The target is a carrier domain-containing protein from Streptomyces, possibly a single domain of it: MTATPQASRTRPSAVEVRVPDRAALAAADHRERSSMLDTYVRQELGRLLGIPPQSVDTTGRPMNSLGIGSIAGLELQHRMEAALQVELNLQMLLLANSAAELVDCLAGQLGGDRTSHWSDSGVMA

The starting binder is a nanobody (VHH): EVQLVESGGGLVQTGDSLRLSCAASGSNILLYEVAWFRQAPGKQRELVARVTSTGTTGYADFAKVRFTISRDTAKQTVYLQMSSLRPEDTAVYYCAVRKSLYDYWGQGTQVTVSS

In silico complex, binder last:
């Protein structure tokens, strides 16, 4: 029912993928960070697949089943590395068991977990 | 949910080699930091080796020369290659993965090195 346009659905003057604010990502807890990254990853995948972000299946299929070729995968890697300021491994990204697993992995990498390395028991980190 | 399974342990003689494997259901553990730990009877569990999601490795001093941690991307498996085994390497070896909120551990695989 569309009685009145309530939400502002103005097109952004920028293009279709909105890069998340890195300070907000770093300050968020894991759940909030995952939500922000889910939004971002859906936008990137939607762009690559030519479908709306909300139509991207993030839970039901592996990343490598989405039909993303090597060239598009490298572009995705470069875009995500630039947007998130992280080092990514393309093969690991494409082998994630779902986009949601990719999001969980990214959320952990982006700085919420200060104990992400096992270094306390005699191994130099 | 993530279930880790170690394999490849057994009874071997001093000087032998073994390769331990760690695999999971429900997760591609190569997206995360994976480590091997060991625990001998009456001792604390200790880190043996670790590998990050980007492939950077770290080793305990006792393992640096004789053990190698590695990964197989296609099989989503982490290995611990153990060479020149000694009786003091006798322990239960555990695989662990550090996912964002939780650490997950396998059941362990026994390695026994006889003289």
């Amino acid at each position: 029912m569309t009685a009145t346009p309530q939400a502002s659905r103005t097109r952004p003057s920028a293009v279709e993928v909105r890069v998340p604010d890195r300070a907000a990502l770093a300050a968020a807890d894991h759940r909030e960070r995952s939500s922000m990254l889910d939004t971002y990853v859906r936008q990137e995948l939607g762009r690559l697949l030519g479908i709306p972000p909300q139509s991207v299946d993030t839970t039901g299929r592996p990343m490598n089943s989405l039909g993303i070729g090597s060239i598009a995968g490298l572009e995705l890697q470069h875009r995500m590395e630039a947007a998130l300021q992280v080092e990514l491994n393309l093969q690991m990204l494409l082998l994630a068991n779902s986009a949601a697993e990719l999001v969980d992995c990214l959320a952990g990498q982006l700085g919420g977990d200060r104990t992400s390395h096992w270094s306390d028991s005699g191994v130099m980190a | 949910e993530v279930q880790l399974v170690e394999s490849g342990g057994g009874l071997v003689q001093t000087g032998d080699s073994l390769r331990l494997s760690c695999a999971a259901s429900g997760s591609n553990i190569l997206l995360y930091e994976v480590a091997w730990f060991r625990q001998a009877p009456g001792k604390q569990r200790e880190l043996v080796a670790r590998v990050t999601s980007t492939g950077t490795t770290g080793y305990a001093d006792f393992a640096k020369v004789r053990f190698t941690i590695s990964r197989d991307t296609a099989k989503q498996t982490v290995y611990l290659q153990m060479s020149s085994l000694r009786p003091e390497d006798t322990a239960v070896y555990y695989c662990a993965v550090r996912k964002s909120l939780y650490d997950y551990w396998g059941q362990g695989t026994q390695v026994t090195v006889s003289s």

The site has a helical part, including target M92, L95, E101, D104 and C105, and a loop running through target S116, H117 and W118. In the starting design, the binder's first antigen-binding loop, CDR1, lies against the helices and joins CDR3 and the framework around target W118. Residues are numbered sequentially along each chain, not by an antibody scheme. All structures and outcomes here are computed, and none is measured. Each variant is made from, and compared with, the best design so far, called the working design.

## Variant 1

The binder receives G26→A in CDR1, T54→Y in CDR2 and R98→K in CDR3. G26 grazes target N97 and E101, and T54 grazes target E87. R98 hydrogen-bonds to the backbone of target T115 and lies against target S116 and W118.

By the model, binding is about as likely as before, and the starting design stays. The variant cannot be placed reliably, so its contacts offer no explanation.

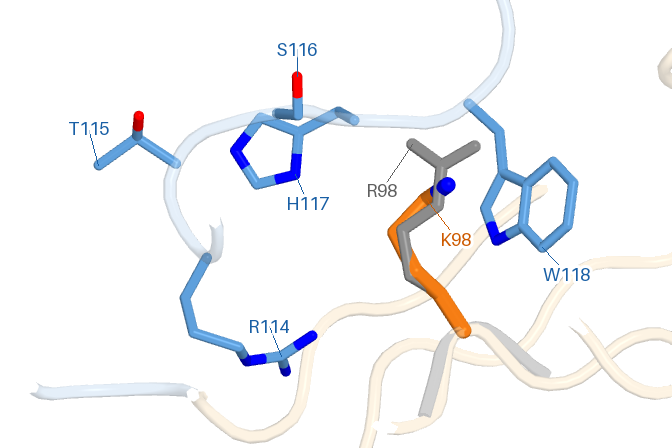
R98→K near target T115, S116 and W118, with the old side chain gray, the new one orange and target residues blue. Throughout, dashed lines are the polar contacts of just the one model drawn; only those that persist from model to model count as bonds in the text.

## Variant 2

G26→L enlarges the glycine near target N97 and E101, while A35→V enlarges a CDR1 alanine resting on target W118.

The model finds this variant less likely to bind, and it is dropped. Its pose is uncertain. Valine may crowd the tryptophan, although the leucine could equally be responsible.

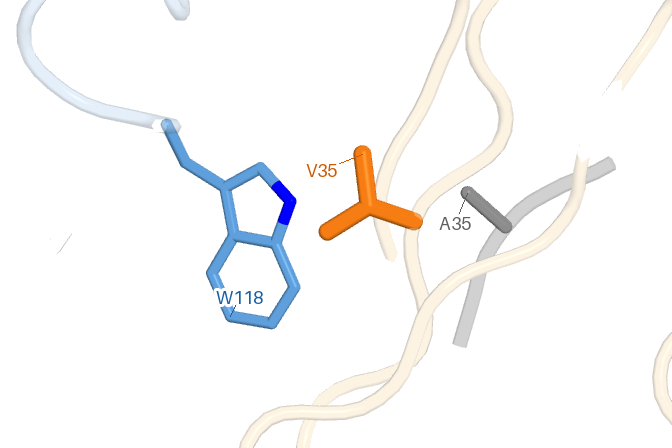
A35→V beside target W118.

## Variant 3

R98→K returns, now with T52→I and G58→M in CDR2. T52 only brushes target H117, G58 has no stable contact, and R98 meets target T115, S116 and W118.

This combination is more likely to bind, by the model, and becomes the working design. K98 gives up the T115 hydrogen bond but lies along target S116, H117 and W118. Binder M58 and L47 both reach target S119, while I52 remains marginal. Broader packing on the loop may explain the gain. The lysine cannot take the credit, since it brought no net change in variant 1.

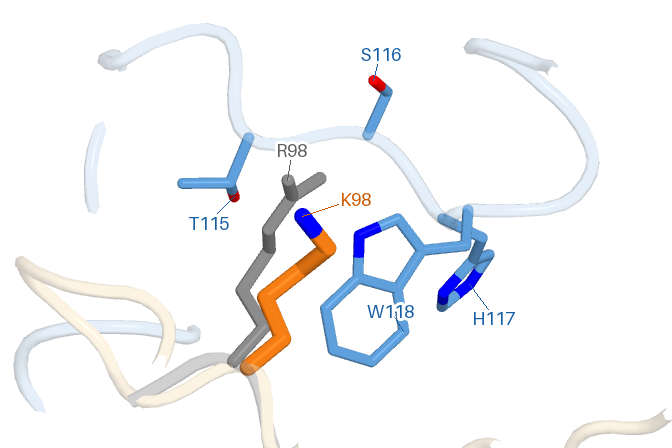
R98→K with target T115, S116, H117 and W118.

## Variant 4

S27→K and N28→V alter neighboring CDR1 residues. S27 hydrogen-bonds to target E101. N28 bonds to E101 through its own backbone, and also touches target L95 and bonds to its backbone.

Binding becomes far less likely in the model, and the pair is discarded. No dependable pose emerges. Valine has no side-chain hydrogen-bond donor, so losing the link to L95 is a plausible cause.

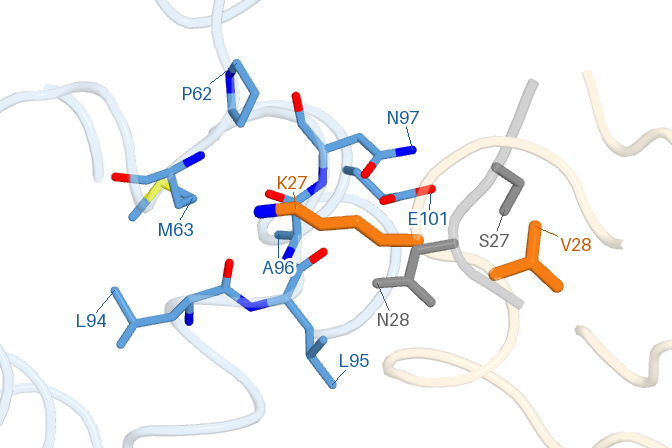
N28→V and S27→K laid onto the earlier design's pose, near target L95, N97 and E101.

## Variant 5

S27→T adds a methyl group to the serine bonded to target E101. Y32→F removes the hydroxyl from a CDR1 tyrosine that hydrogen-bonds to target D104 and rests on target C105.

The model rates the variant more likely to bind, and both substitutions are carried forward. T27 keeps the E101 bond, and F32 lies across target E101, D104 and C105. Binder L30 gains target Q91 and binder R50 bonds to the backbone of target W118, while binder S100 loses its bond to the D104 backbone. The ring may sit better on the helix when no hydroxyl needs a partner.

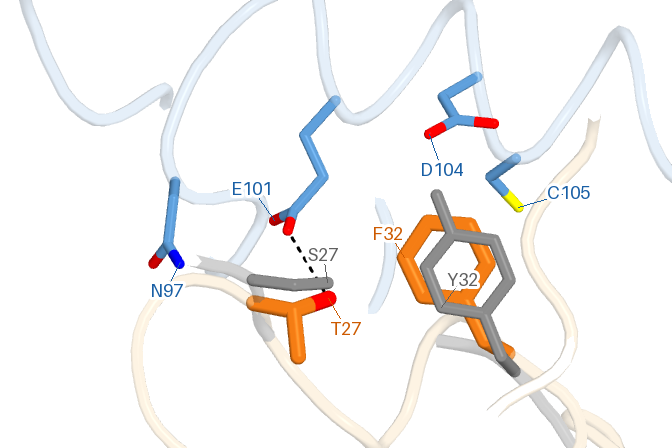
Y32→F and S27→T with target N97, E101, D104 and C105.

## Variant 6

The substitutions are T27→S, E33→P and K99→R. T27 bonds to target E101. E33, in CDR1, packs and hydrogen-bonds with target H117 and W118. K99, in CDR3, forms salt bridges with target E101 and D104 and a backbone bond to target R114.

The result is less likely to bind, by the model, and is not kept. The pose shifts: S27 still bonds to E101, but P33 touches only W118 and R99 pairs only with D104. New hydrogen bonds to the target loop apparently do not compensate. Proline, which cannot donate a backbone hydrogen bond, may also distort CDR1.

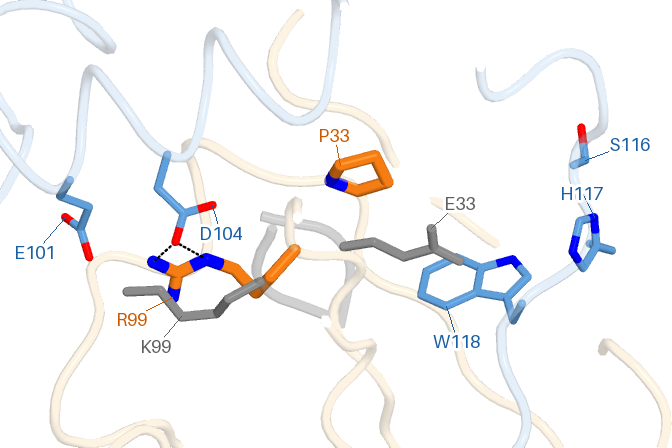
K99→R and E33→P with target E101, D104, H117 and W118.

## Variant 7

V34→T changes a CDR1 residue that skims target W118. L101→G removes a CDR3 side chain lying on target H30, at a position whose backbone bonds to target R114.

Modelled binding is far more likely, making this the working design. T34 remains peripheral, but the pose shifts and the G101 backbone now bonds to H30. Binder N28 turns its side chain to target E101, replacing bonds from T27 and its own backbone, and binder L30 gains target L95. Glycine's small size and flexibility may let CDR3 settle closer, though T34 could contribute.

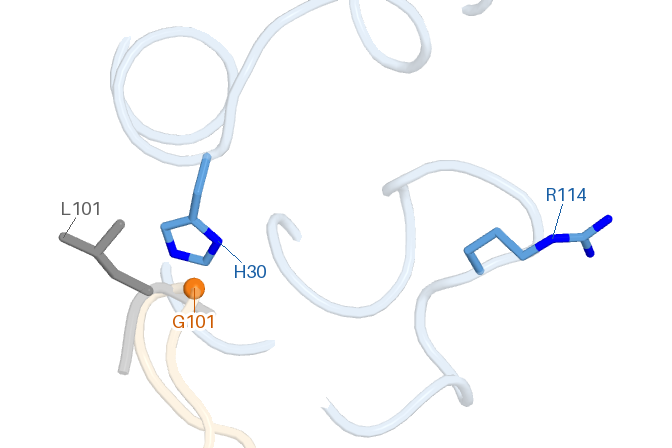
L101→G with target H30 and R114.

## Variant 8

This variant combines T54→H, K99→M and G101→R. T54 rests on target E87, K99 forms a salt bridge with target D104, and the G101 backbone bonds to target H30.

It is far less likely to bind, by the model, and is set aside. Without a reliable pose, the cause is open. Methionine cannot form the salt bridge, and arginine restores bulk near H30.

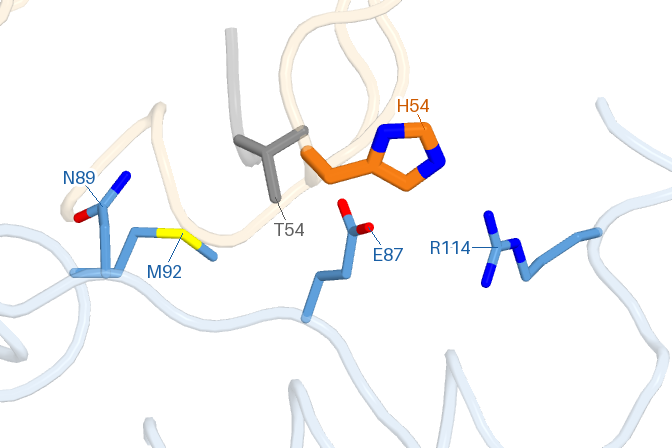
T54→H with target E87, N89, M92 and R114.

## Variant 9

F32→Y restores the hydroxyl to the ring lying on target E101, D104 and C105. With it come T54→N, at target E87, and S100→G, at a CDR3 serine whose side chain and backbone both bond to D104.

The predicted likelihood of binding falls sharply, so the working design stands. Y32 bonds to D104 and N54 keeps E87, but G100 makes only glancing contact. Binder K99 loses its D104 salt bridge, and binder N28 its side-chain contact with E101. The tyrosine may compete for D104, although losing the serine could also matter.

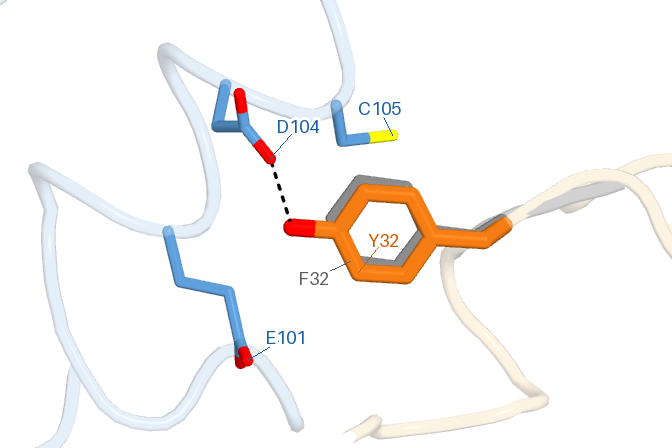
F32→Y with target E101, D104 and C105.

## Variant 10

L31→M, F32→W and A35→L all fall in CDR1. L31 sits among target M92, A96, E101 and C105, F32 covers target E101, D104 and C105, and A35 meets target W118.

The model judges binding far less likely, and none is retained. It finds no convincing pose. Longer or bulkier side chains may overfill these close contacts, which would fit the result with V35 in variant 2.

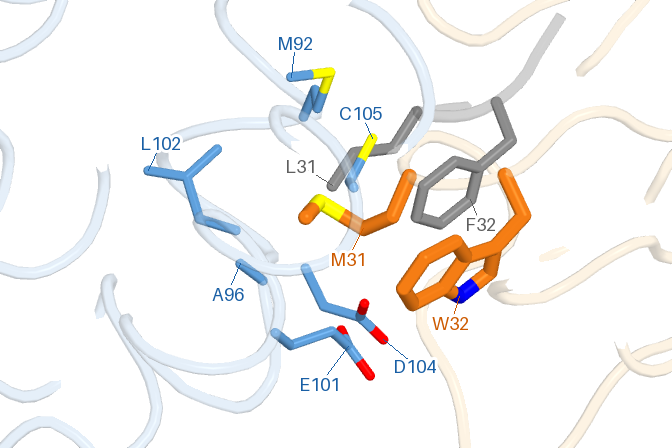
L31→M and F32→W with target M92, A96, E101, D104 and C105.

## Variant 11

F32→Y is paired with E33→S. F32 lies on target E101, D104 and C105, and E33 on target W118.

This pair is far less likely to bind, by the model, and is dropped. S33 touches target H117 instead of W118. As in variant 9, Y32 bonds to D104 while binder K99 loses its salt bridge and binder N28 its side-chain contact with E101. The repetition with different accompanying substitutions points toward the hydroxyl, without isolating it.

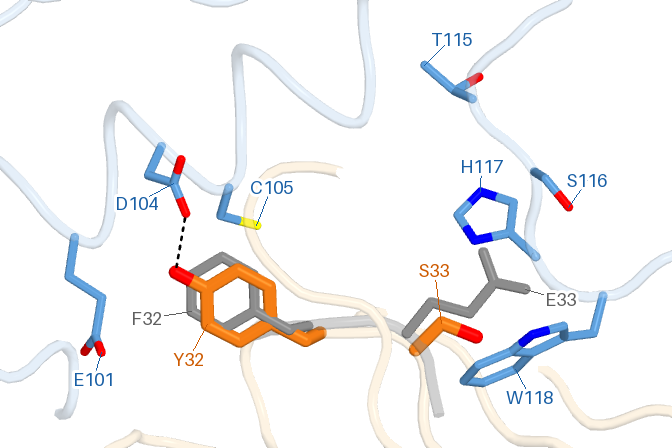
F32→Y and E33→S with target E101, D104, C105, H117 and W118.

## Variant 12

N28→D, L31→Q and G101→L are made together. N28 bonds to target E101 and the backbone of target L95. L31 packs among target M92, A96, E101 and C105, and G101 bonds to target H30.

Binding is far less likely in the model, and the working design is unchanged. The pose is unresolved, but each substitution has a possible cost. Aspartate puts negative charge beside E101, glutamine brings polarity to a largely nonpolar patch, and leucine refills the space near H30.

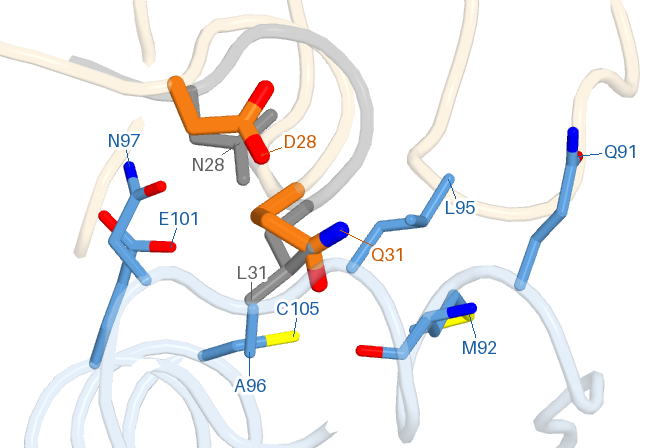
L31→Q and N28→D laid onto the earlier design's pose, near target M92, L95, A96, E101 and C105.

## Variant 13

L30→I changes a CDR1 leucine resting on target Q91 and L95. K98→H replaces a lysine that lies on target S116 and W118 and bonds to the backbone of target H117.

The model sees essentially no change in the likelihood of binding, and the variant is not adopted. I30 keeps the same partners. H98 bonds to H117 and packs against it and W118, and binder E33 and D103 also gain bonds to H117. Both replacements appear to do much the same job as their predecessors.

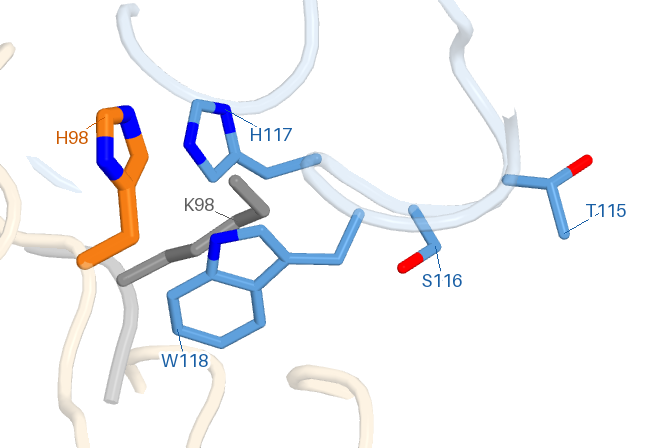
K98→H with target S116, H117 and W118.

## Variant 14

T27→Y, M58→G and Y102→Q alter one residue in each CDR. None of the three has a stable target contact in the working design.

The variant is more likely to bind, by the model, and becomes the working design. Y27 brushes target N97 and E101, Q102 brushes target V123, and G58 touches nothing consistently. Binder N28 again bonds to E101 through its backbone instead of its side chain. These small changes do not explain the gain.

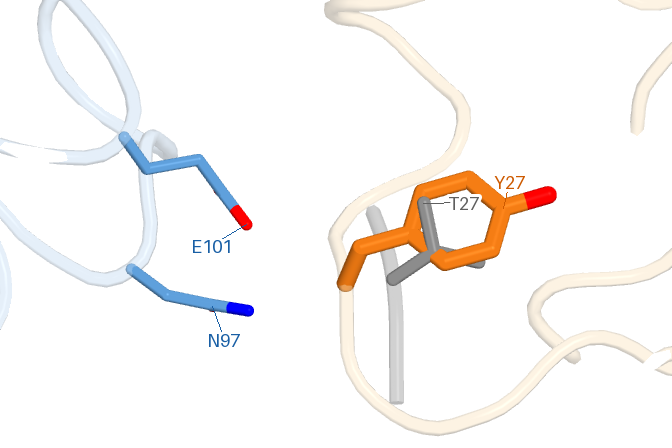
T27→Y with target N97 and E101.

## Variant 15

A96→G, D103→S and Y104→R all lie in CDR3. Binder A96 and D103 rest on target W118, and D103 also bonds to the backbones of target S119 and V123. Binder Y104 lies on V123.

Binding is predicted to be about equally likely, so the working design remains. S103 keeps only its W118 contact, G96 hardly reaches W118, and R104 has no stable partner. Binder E33 gains a bond to W118, while binder R45 loses a salt bridge with target D120 and binder W105 a bond to S119. The lost contacts seem dispensable in this combination.

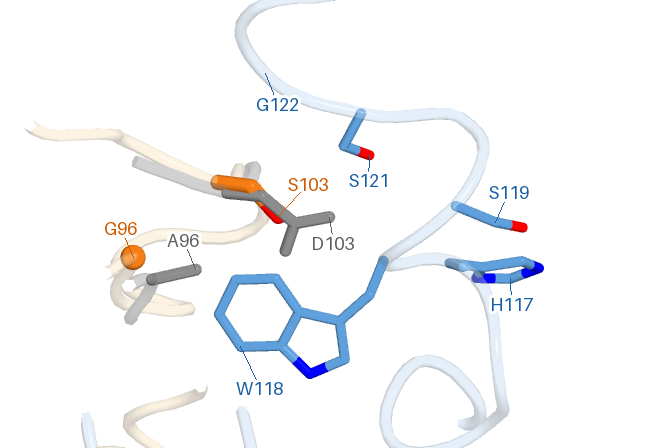
D103→S and A96→G with target H117, W118 and S119.

## Variant 16

E33→Y and D103→I replace acidic residues that both touch target W118. D103 also bonds to the backbones of target S119 and V123.

By the model, this variant is less likely to bind, and it is not kept. The pose shifts, with Y33 touching target D113, R114 and W118, and I103 only W118. Binder W105 leaves W118, and binder K98 loses its bond to target H117. The R45 salt bridge also goes, but variant 15 tolerated that, so disturbed packing around the tryptophan is the likelier cause.

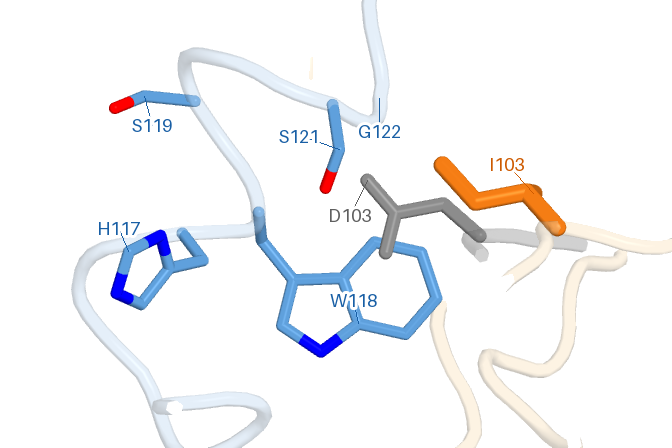
D103→I with target H117, W118 and S119.

## The final design

The best design overall is variant 14, carrying S27→Y, Y32→F, V34→T, T52→I, R98→K, L101→G and Y102→Q. The model predicts its interface with confidence and finds it far more likely to bind than the starting design.

Final sequence: EVQLVESGGGLVQTGDSLRLSCAASGYNILLFETAWFRQAPGKQRELVARVISTGTTGYADFAKVRFTISRDTAKQTVYLQMSSLRPEDTAVYYCAVKKSGQDYWGQGTQVTVSS

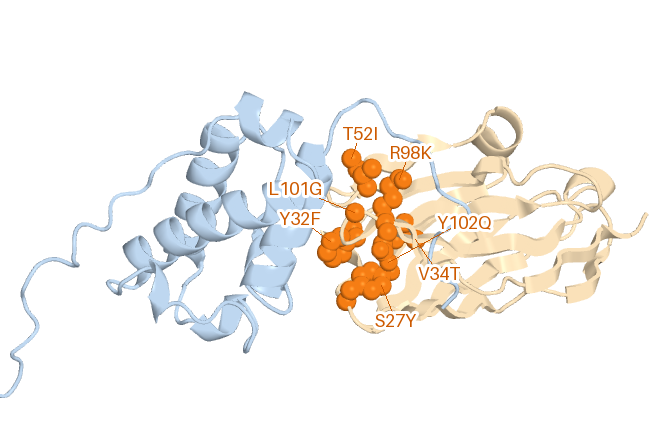
The whole final complex, with the target pale blue, the binder pale orange and side chains that differ from the start as orange spheres.

## What the predictions favor

No substitution is tested alone, so these preferences are inferences. On the target's helices, the predictions favor an asparagine at binder position 28, bonding to the L95 backbone, and aliphatic side chains at 30 and 31, with isoleucine tolerated at 30. They favor phenylalanine at 32, lying across target E101, D104 and C105. Binder K99 and S100 supply charge and hydrogen bonding for D104, and glycine at 101 lets the backbone meet target H30.

On the target's loop, they favor enclosing W118 with binder E33, A35, F37, A96, K98, D103 and W105, while W105 pairs with the backbone of target V123 and A125. Histidine appears acceptable at 98, as do glycine at 96 and serine at 103.

Changes to avoid, judging from the combinations predicted to fare worse, are replacing N28, L31, E33 or K99, adding a hydroxyl or a larger ring at 32, and adding bulk at 35 or 101.